Side-chain replacements in a minibinder against a putative tRNA methyltransferase

The target was a putative tRNA (cytidine(34)-2'-O)-methyltransferase.

Target sequence: MTSEPILNIVLYQPEIPQNTGNIGRTCTALNAKLWIVRPTGFRMDEKQLQRAGLDYWQHLQWEAADSWDHLLPRIPSDRLWIFTKFASQAYTAPHYQPGDWLLFGSESSGLPASLREKFASQCVSVSMPGPVRSLNLSVTVGIAAYEAYRQFSLA

Starting binder sequence: SKAEKEYEKNKKIVKRNLNLLKETAEKLKELKKNAGDDKELKKAIEKYEKLTKELQKKLKEMKKGKKYDEKEVDEIEELAFGLYMFATVNQ

Predicted starting complex, target first:
């Protein structure tokens, strides 16, 4: 019997395998489901991993989607939160609910502008008051996921 | 040229995956220390330590010979990712 994931963590076209691995660990720790939206910047093929016996990432619920357009119909539109440095809304402002979907862009390119515009009211940011241009993707996911989890603890 | 672009592409993939496999080997060592009484996990770790070393050897030989088989590089890249995920997720 598998438990329902408390969050859905979506990586849009991730490029750096170390970040995906570290995020997978975070998802395992939180009982969050990891979603990987293709194409990726590194090779991953579910069938090849299964052939090699490397598809059993213990305790991690995960799924790949062929594109954002294929995944989007499965996401309740009012339960999606989009993490982008371009948002004015703080990542702490939403009232996160168990089962929510958190979307994160690729390391080099982020998310398409059209995607951010479609969900403009649901875009949030992790503020960077110091002199950096971005946070590591796995750090951003960790911050976001544990804020949602913190809110679940208060309910 | 086309051949030079393919050579440089595979060279970059090999370098990235040697780094990934090095990290994987370190993570498998740590996981082995912390596996406790989980016999199935310990068995998998030992199998994957062996595979990690084999893949490292193959990539190092390609790098030394300056000759990259794209099909073999692709296969190793997929395995290296799977190994890295195993080693990281099960920490």
């Amino acid at each position: 019997m598998t438990s329902e994931p408390i969050l859905n963590i979506v990586l849009y076209q991730p490029e750096i395998p170390q970040n995906t691995g570290n995020i997978g660990r975070t998802c395992t720790a939180l009982n969050a489901k990891l979603w990987i939206v293709r194409p990726t910047g590194f090779r991953m093929d579910e069938k090849q991993l299964q052939r090699a016996g490397l598809d059993y990432w213990q305790h991690l619920q995960w799924e790949a989607a062929d594109s954002w357009d294929h995944l989007l119909p499965r996401i309740p539109s009012d339960r999606l939160w989009i993490f982008t440095k371009f948002a004015s809304q703080a990542y702490t402002a939403p009232h996160y609910q168990p089962g929510d979907w958190l979307l994160f862009g690729s390391e080099s390119s982020g998310l398409p502008a059209s995607l951010r515009e479609k969900f403009a009211s649901q875009c949030v940011s992790v503020s960077m008051p110091g002199p950096v241009r971005s946070l590591n993707l796995s750090v951003t996911v960790g911050i976001a996921a544990y804020e949602a989890y913190r809110q679940f603890s208060l309910a | 040229s086309k051949a030079e672009k393919e050579y440089e592409k595979n060279k970059k993939i090999v370098k990235r995956n040697l780094n990934l496999l090095k990290e994987t080997a370190e993570k498998l060592k740590e996981l082995k220390k912390n596996a406790g009484d989980d016999k199935e996990l310990k068995k998998a770790i030992e199998k994957y330590e062996k595979l990690t070393k084999e893949l490292q050897k193959k990539l190092k030989e390609m790098k030394k010979g300056k000759k990259y088989d794209e099909k073999e590089v692709d296969e190793i890249e997929e395995l290296a990712f799977g190994l890295y995920m195993f080693a990281t997720v099960n920490q």

All structures and binding effects described here were predicted by computation, and none was measured.

Round 1. L41Y+F81Y was far inferior by the score to the starting binder, which remained the baseline. F81, on the binder's third helix, had lain against target P17, T20, F42, M44 and W57, while L41 on the second helix only grazed target Q58. The variant could not be placed reliably on the target. An added hydroxyl may have suited the largely nonpolar site around F81 poorly, although L41Y could also have been responsible.

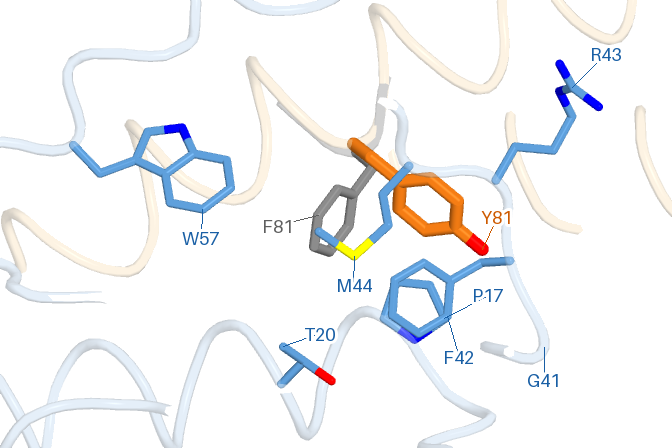
F81Y, overlaid on the earlier pose, is shown with target P17, T20, F42, M44 and W57 (old side chain gray, new one orange, target residues blue). The close-ups each come from a single predicted structure, whose polar contacts are dashed; only those that persist from model to model count as bonds in the text.

Round 2. D74V+Y84V+M85E was expected to reduce affinity sharply and was discarded. Along the third helix, D74 had formed a salt bridge with target R43, Y84 had covered target Q18 and G21, and M85 had rested on target T20, G21 and W57. No dependable binding mode emerged. Valine cannot form a salt bridge or span the surface a tyrosine does, and glutamate would be costly to bury, so any of these replacements might have contributed.

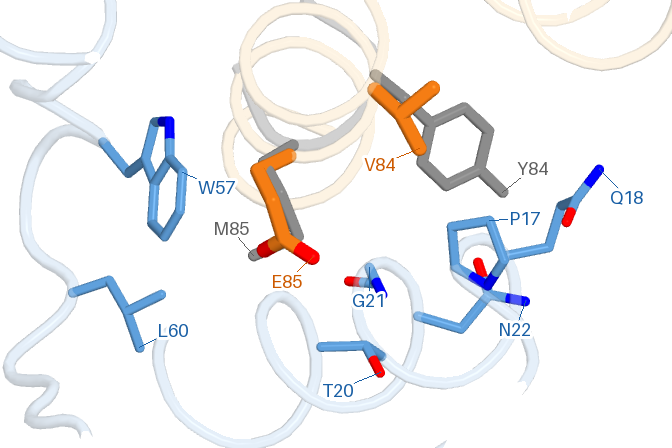
M85E and Y84V are overlaid on the earlier pose near target Q18, T20, G21 and W57.

Round 3. L41Y+E77M was predicted to be very harmful, so the baseline stood. Y41, like the leucine, hardly reached target Q58. M77 still leaned on target R43, but it lacked the hydrogen bond that the glutamate had made to that residue's backbone. Binder R16 also lost its hydrogen bond to the target G41 backbone, and binder L79 and Q91 lost contact with target L54 and R25, respectively. Losing a polar anchor may have loosened the interface, but L41Y had now appeared in two poor variants.

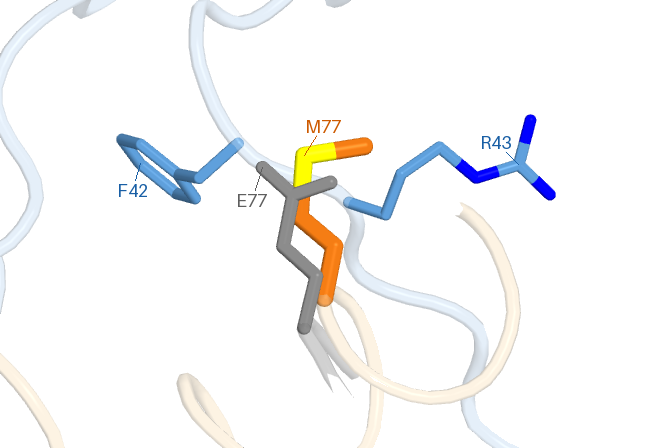
E77M is shown beside target F42 and R43.

Round 4. I13R+Y48M was superior by the score and became the baseline. On the second helix, M48 preserved the tyrosine's packing against target L54 but gave up its hydrogen bond to the target G53 backbone. On the first helix, I13 had made no consistent contact, and R13 placed a positive charge near target R43. Binder G82 lost a backbone hydrogen bond to target W57, and binder V89 left target T28. These contacts did not explain the gain.

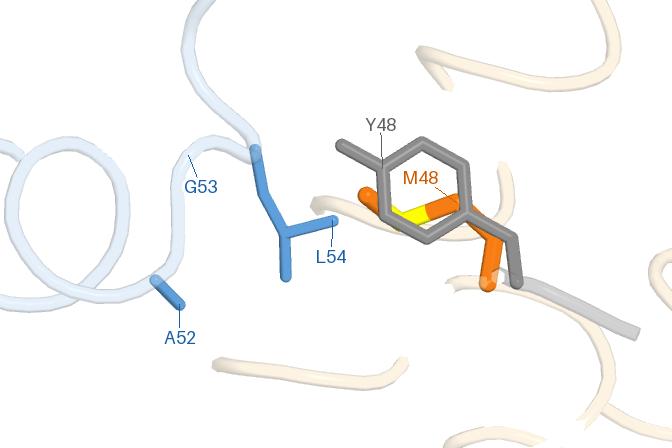
Y48M is shown with target A52, G53 and L54.

Round 5. F81M+L83A was predicted to be harmless but offered no advantage, and it was not kept. M81 reached the same target residues as the phenylalanine: P17, T20, F42 and M44. A83 no longer met target L54. Binder M85 gained contact with target M44 and binder V89 with target T28, while binder E78 and Y84 lost some packing. A flexible hydrophobic side chain could apparently stand in for the ring at position 81.

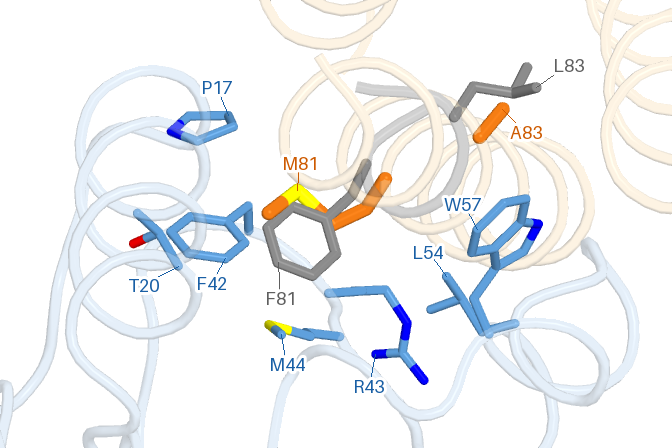
F81M and L83A are shown with target P17, T20, F42, M44 and L54.

Round 6. F81E+M85V+N90L scored as far inferior to the baseline and was dropped. Besides altering the hydrophobic pair F81 and M85, it replaced N90, which had hydrogen-bonded to the target Q58 backbone near the end of the third helix. The resulting complex was too uncertain to interpret. A carboxylate among target P17, F42 and M44 was a plausible cause, as was the shorter, branched valine at position 85.

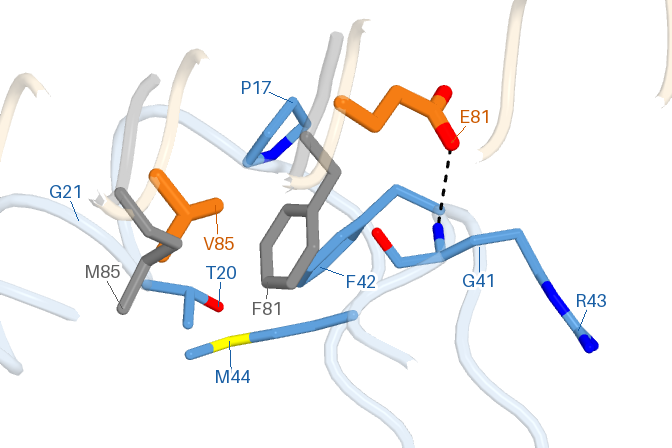
M85V and F81E are shown near target P17, T20, G21, F42 and M44.

Round 7. For E23R+L79S+F81Y, a large reduction in affinity was expected, and the baseline was retained. E23 on the first helix had hydrogen-bonded to target Q18, and L79 on the third had touched target L54. The variant had no trustworthy position on the target. It again put a hydroxyl into the site around F81, but the charge reversal at 23 and the loss of a nonpolar side chain at 79 were also possible causes.

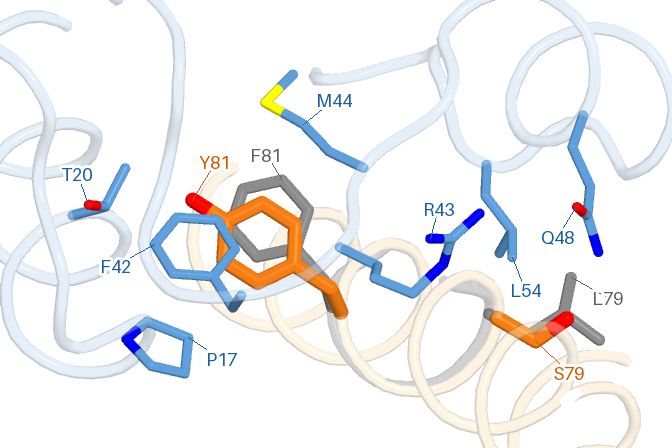
F81Y and L79S are overlaid on the earlier pose with target P17, F42, M44, Q48 and L54.

Round 8. E23S+T88W was predicted to be strongly harmful and was rejected. The short S23 lost the glutamate's hydrogen bond and packing with target Q18. T88 had sat against target G21, whereas W88 hydrogen-bonded to target N22, and binder D74 lost its salt bridge with target R43. Glycine lets a partner helix approach closely, so the bulky indole may have disturbed a snug fit, though its effect could not be separated from that of E23S.

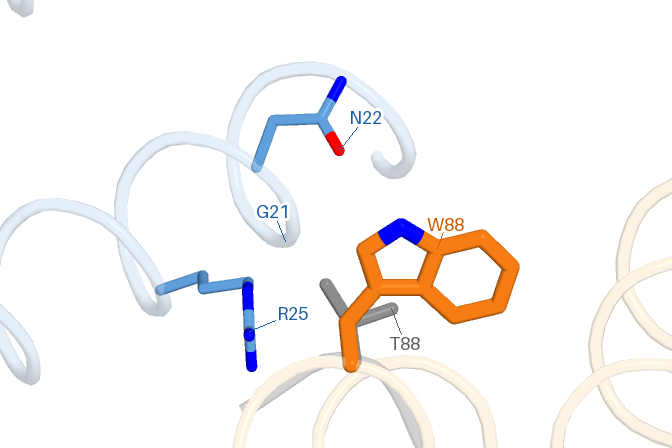
T88W is shown with target G21, N22 and R25.

Round 9. D74K+F81Y+M85W was inferior by a wide margin in the score, leaving the baseline unchanged. Its binding mode was unresolved. Lysine put a positive charge where D74 had paired with target R43, and positions 81 and 85 both grew where they had already packed against target T20 and its neighbors. Repulsion and crowding were both plausible.

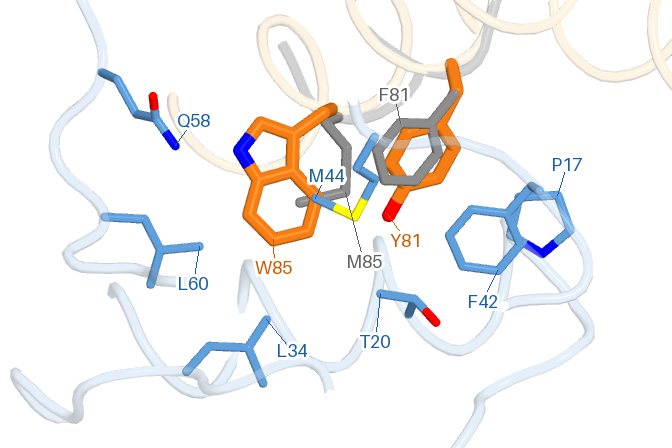
M85W and F81Y are shown with target P17, T20, L34, F42, M44 and L60.

Round 10. M48F+L79W was expected to enhance affinity, and both replacements entered the baseline. F48 packed against target L54, as the methionine had. W79 exchanged the leucine's contact with L54 for target Q48 and A52, on a nearby helix. Binder V89 regained target T28, while binder Y84 lost target P17. The larger rings may have covered this part of the target more fully, but neither was tested alone.

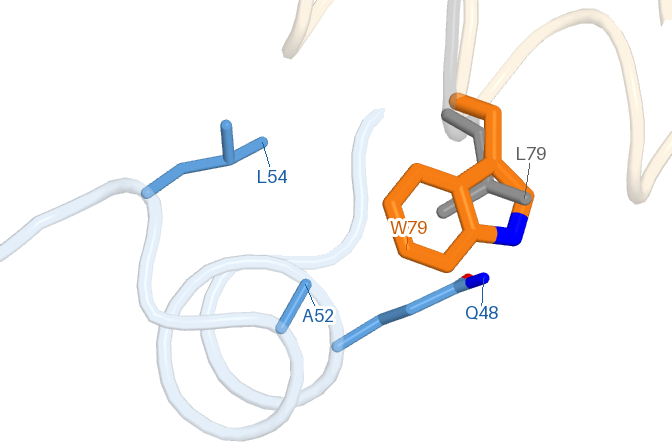
L79W is shown with target Q48, A52 and L54.

Round 11. S1N+R16T+K29E was predicted to do considerable harm and was not adopted. Positions 1 and 29 had no persistent target contact before or after. R16 on the first helix had hydrogen-bonded to the target G41 backbone, a bond the much shorter threonine did not make. The binder shifted on the target, and its terminal Q91 lost contact with target R25. The missing arginine was the most direct explanation, although indirect effects of the other replacements remained possible.

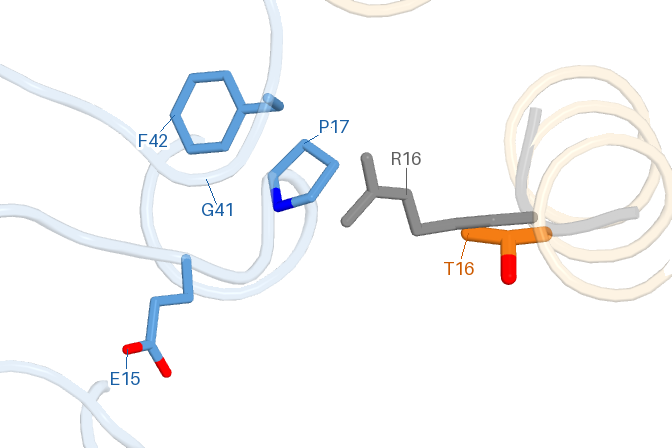
R16T is shown near target E15, P17, G41 and F42.

Round 12. E75R+E78S proved far inferior by the score, and the baseline was kept. Both positions lay on the third helix. E75 had made no regular target contact. E78 had packed against target R43, M44 and D45, forming a salt bridge with R43 while sitting close to the like charge of D45. The variant could not be positioned with confidence, leaving it unclear whether the lost salt bridge was the cause.

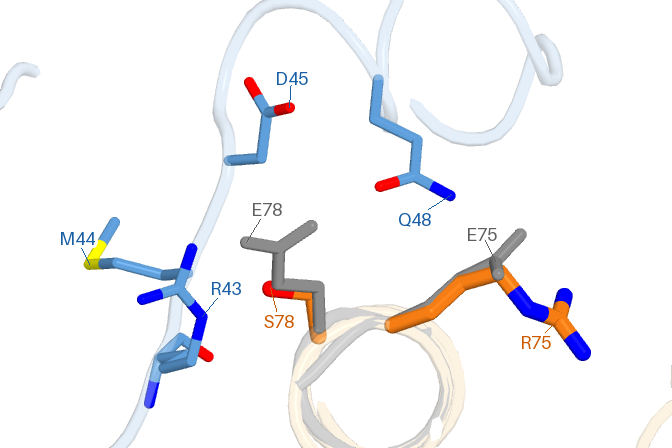
E78S and E75R are overlaid on the earlier pose with target R43, M44, D45 and Q48.

Round 13. E75R+E78S+W79L was predicted to be helpful and became the new baseline. R75 packed against target Q48. S78 kept contact with target R43 and hydrogen-bonded to the target D45 backbone, giving up the salt bridge but removing the repulsion from D45. The restored L79 only brushed target Q48, A52 and L54. Binder F81 and G82 recovered their contacts with target W57, and binder Y84 regained target P17, although binder Q91 packed less against target R25. Only W79L distinguished this variant from round 12, so the other two replacements depended on position 79. R75 and W79 may have competed for space beside target Q48.

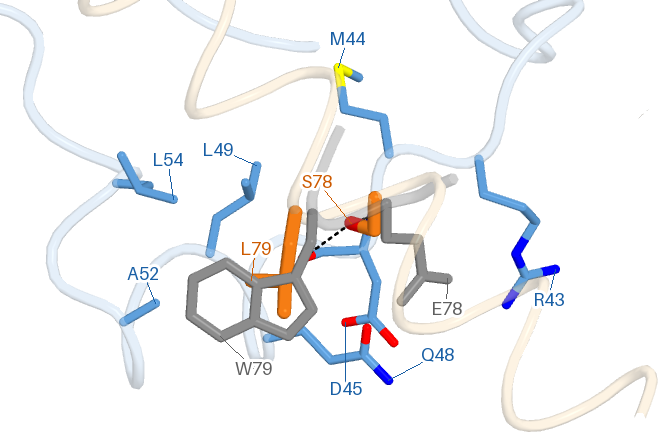
E78S and W79L are shown with target R43, D45, Q48, A52 and L54.

Round 14. F48N+D74W+E77Q was expected to reduce affinity and was set aside. N48 traded packing on target L54 for a hydrogen bond to the target A52 backbone. W74 and Q77 both touched target R43, but Q77 lost the glutamate's backbone hydrogen bond and its contact with target F42. Binder A44 and L51 gained contacts with target Y56 and R51, respectively, while binder R75 approached the like charge of R51. Binder F81 and G82 lost target W57, and binder L83 lost target L54. The new contacts apparently did not make up for those lost.

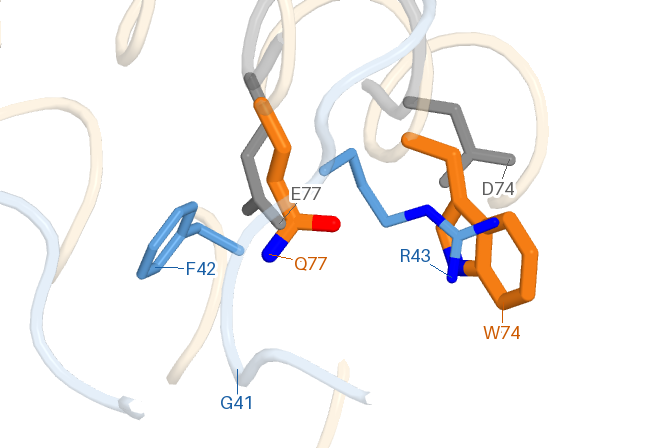
E77Q and D74W are shown with target G41, F42 and R43.

Round 15. By the score, E77T+Q91R was markedly inferior, and it was not carried forward. T77 still packed against target F42 and R43 but made no hydrogen bond to the R43 backbone. R91 kept the glutamine's hydrogen bond to target R25, which used the binder's main chain. The lost bond at 77 was the only evident contact change, although extra positive charge near R25 might also have mattered.

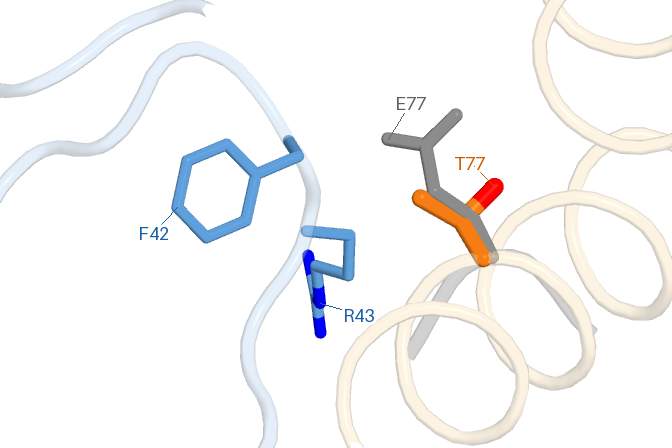
E77T is shown beside target F42 and R43.

Round 16. E77A+Y84F+V89I was predicted to be harmful, and the baseline again stood. A77 touched target R43 but lost both the hydrogen bond and target F42. F84 remained on target P17 and Q18 but no longer reached target G21. I89 reproduced the valine's packing on target G24, T28, W57 and L60 and its backbone hydrogen bond to target R25. The contacts therefore pointed toward positions 77 and 84, without distinguishing between them.

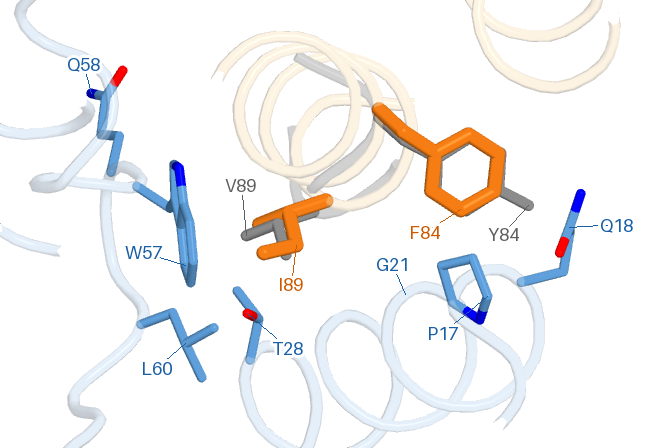
V89I and Y84F are shown with target P17, Q18, G21, T28, W57 and L60.

Round 17. F48Y+R75Y+N90E was expected to reduce affinity greatly and was discarded. F48 had packed against target L54 and R75 against target Q48, while N90 lay at the edge of the interface by target R25 and Q58. No reliable complex was obtained, and the cause was unclear. Tyrosine at 48 had been accommodated in the starting binder, so it was not inherently incompatible with the site.

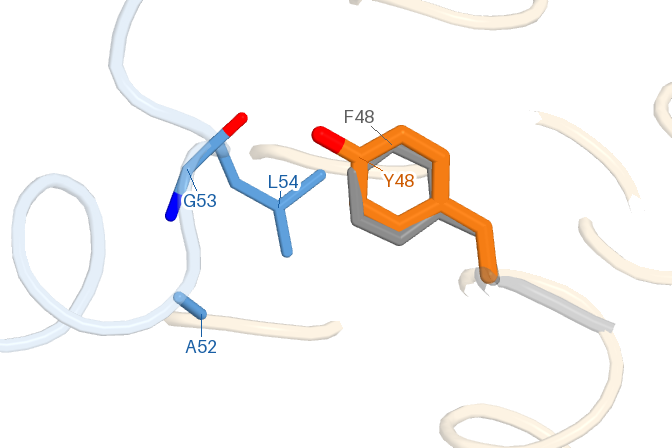
F48Y is overlaid on the earlier pose with target A52, G53 and L54.

The best design was that of round 13, which differed from the start by I13R+Y48F+E75R+E78S. It was far superior to the start by the score, and its interface was predicted with confidence.

Final binder sequence: SKAEKEYEKNKKRVKRNLNLLKETAEKLKELKKNAGDDKELKKAIEKFEKLTKELQKKLKEMKKGKKYDEKEVDRIESLAFGLYMFATVNQ

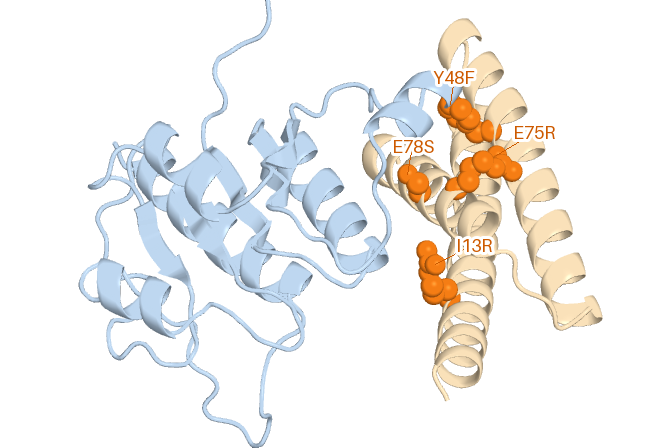
The final complex is shown with the target in pale blue, the binder in pale orange and the side chains that differ from the start as orange spheres.

The predictions favored an interface carried by the binder's third helix. F81, M85 and V89 supplied hydrophobic packing from target F42 and M44 across T20 and W57 to L60, and methionine was tolerated at 81. Y84 and the small G82 and T88 completed this face. Binder L20 and E23 met target P17 and Q18, while a nonpolar side chain at binder position 48 covered target L54.

Along the target's R43–D45 loop, the predictions favored hydrogen bonds to the backbone, made by glutamate at 77 and serine at 78. Serine at 78 and arginine at 75 were favored together with leucine at 79, but not with tryptophan. Every variant that replaced E77, E23, R16 or M85 fared worse, as did those with tyrosine or glutamate at 81, tyrosine at 41 or tryptophan at 88. Because replacements were always made in groups, these patterns suggest what to avoid without establishing the effect of each alone.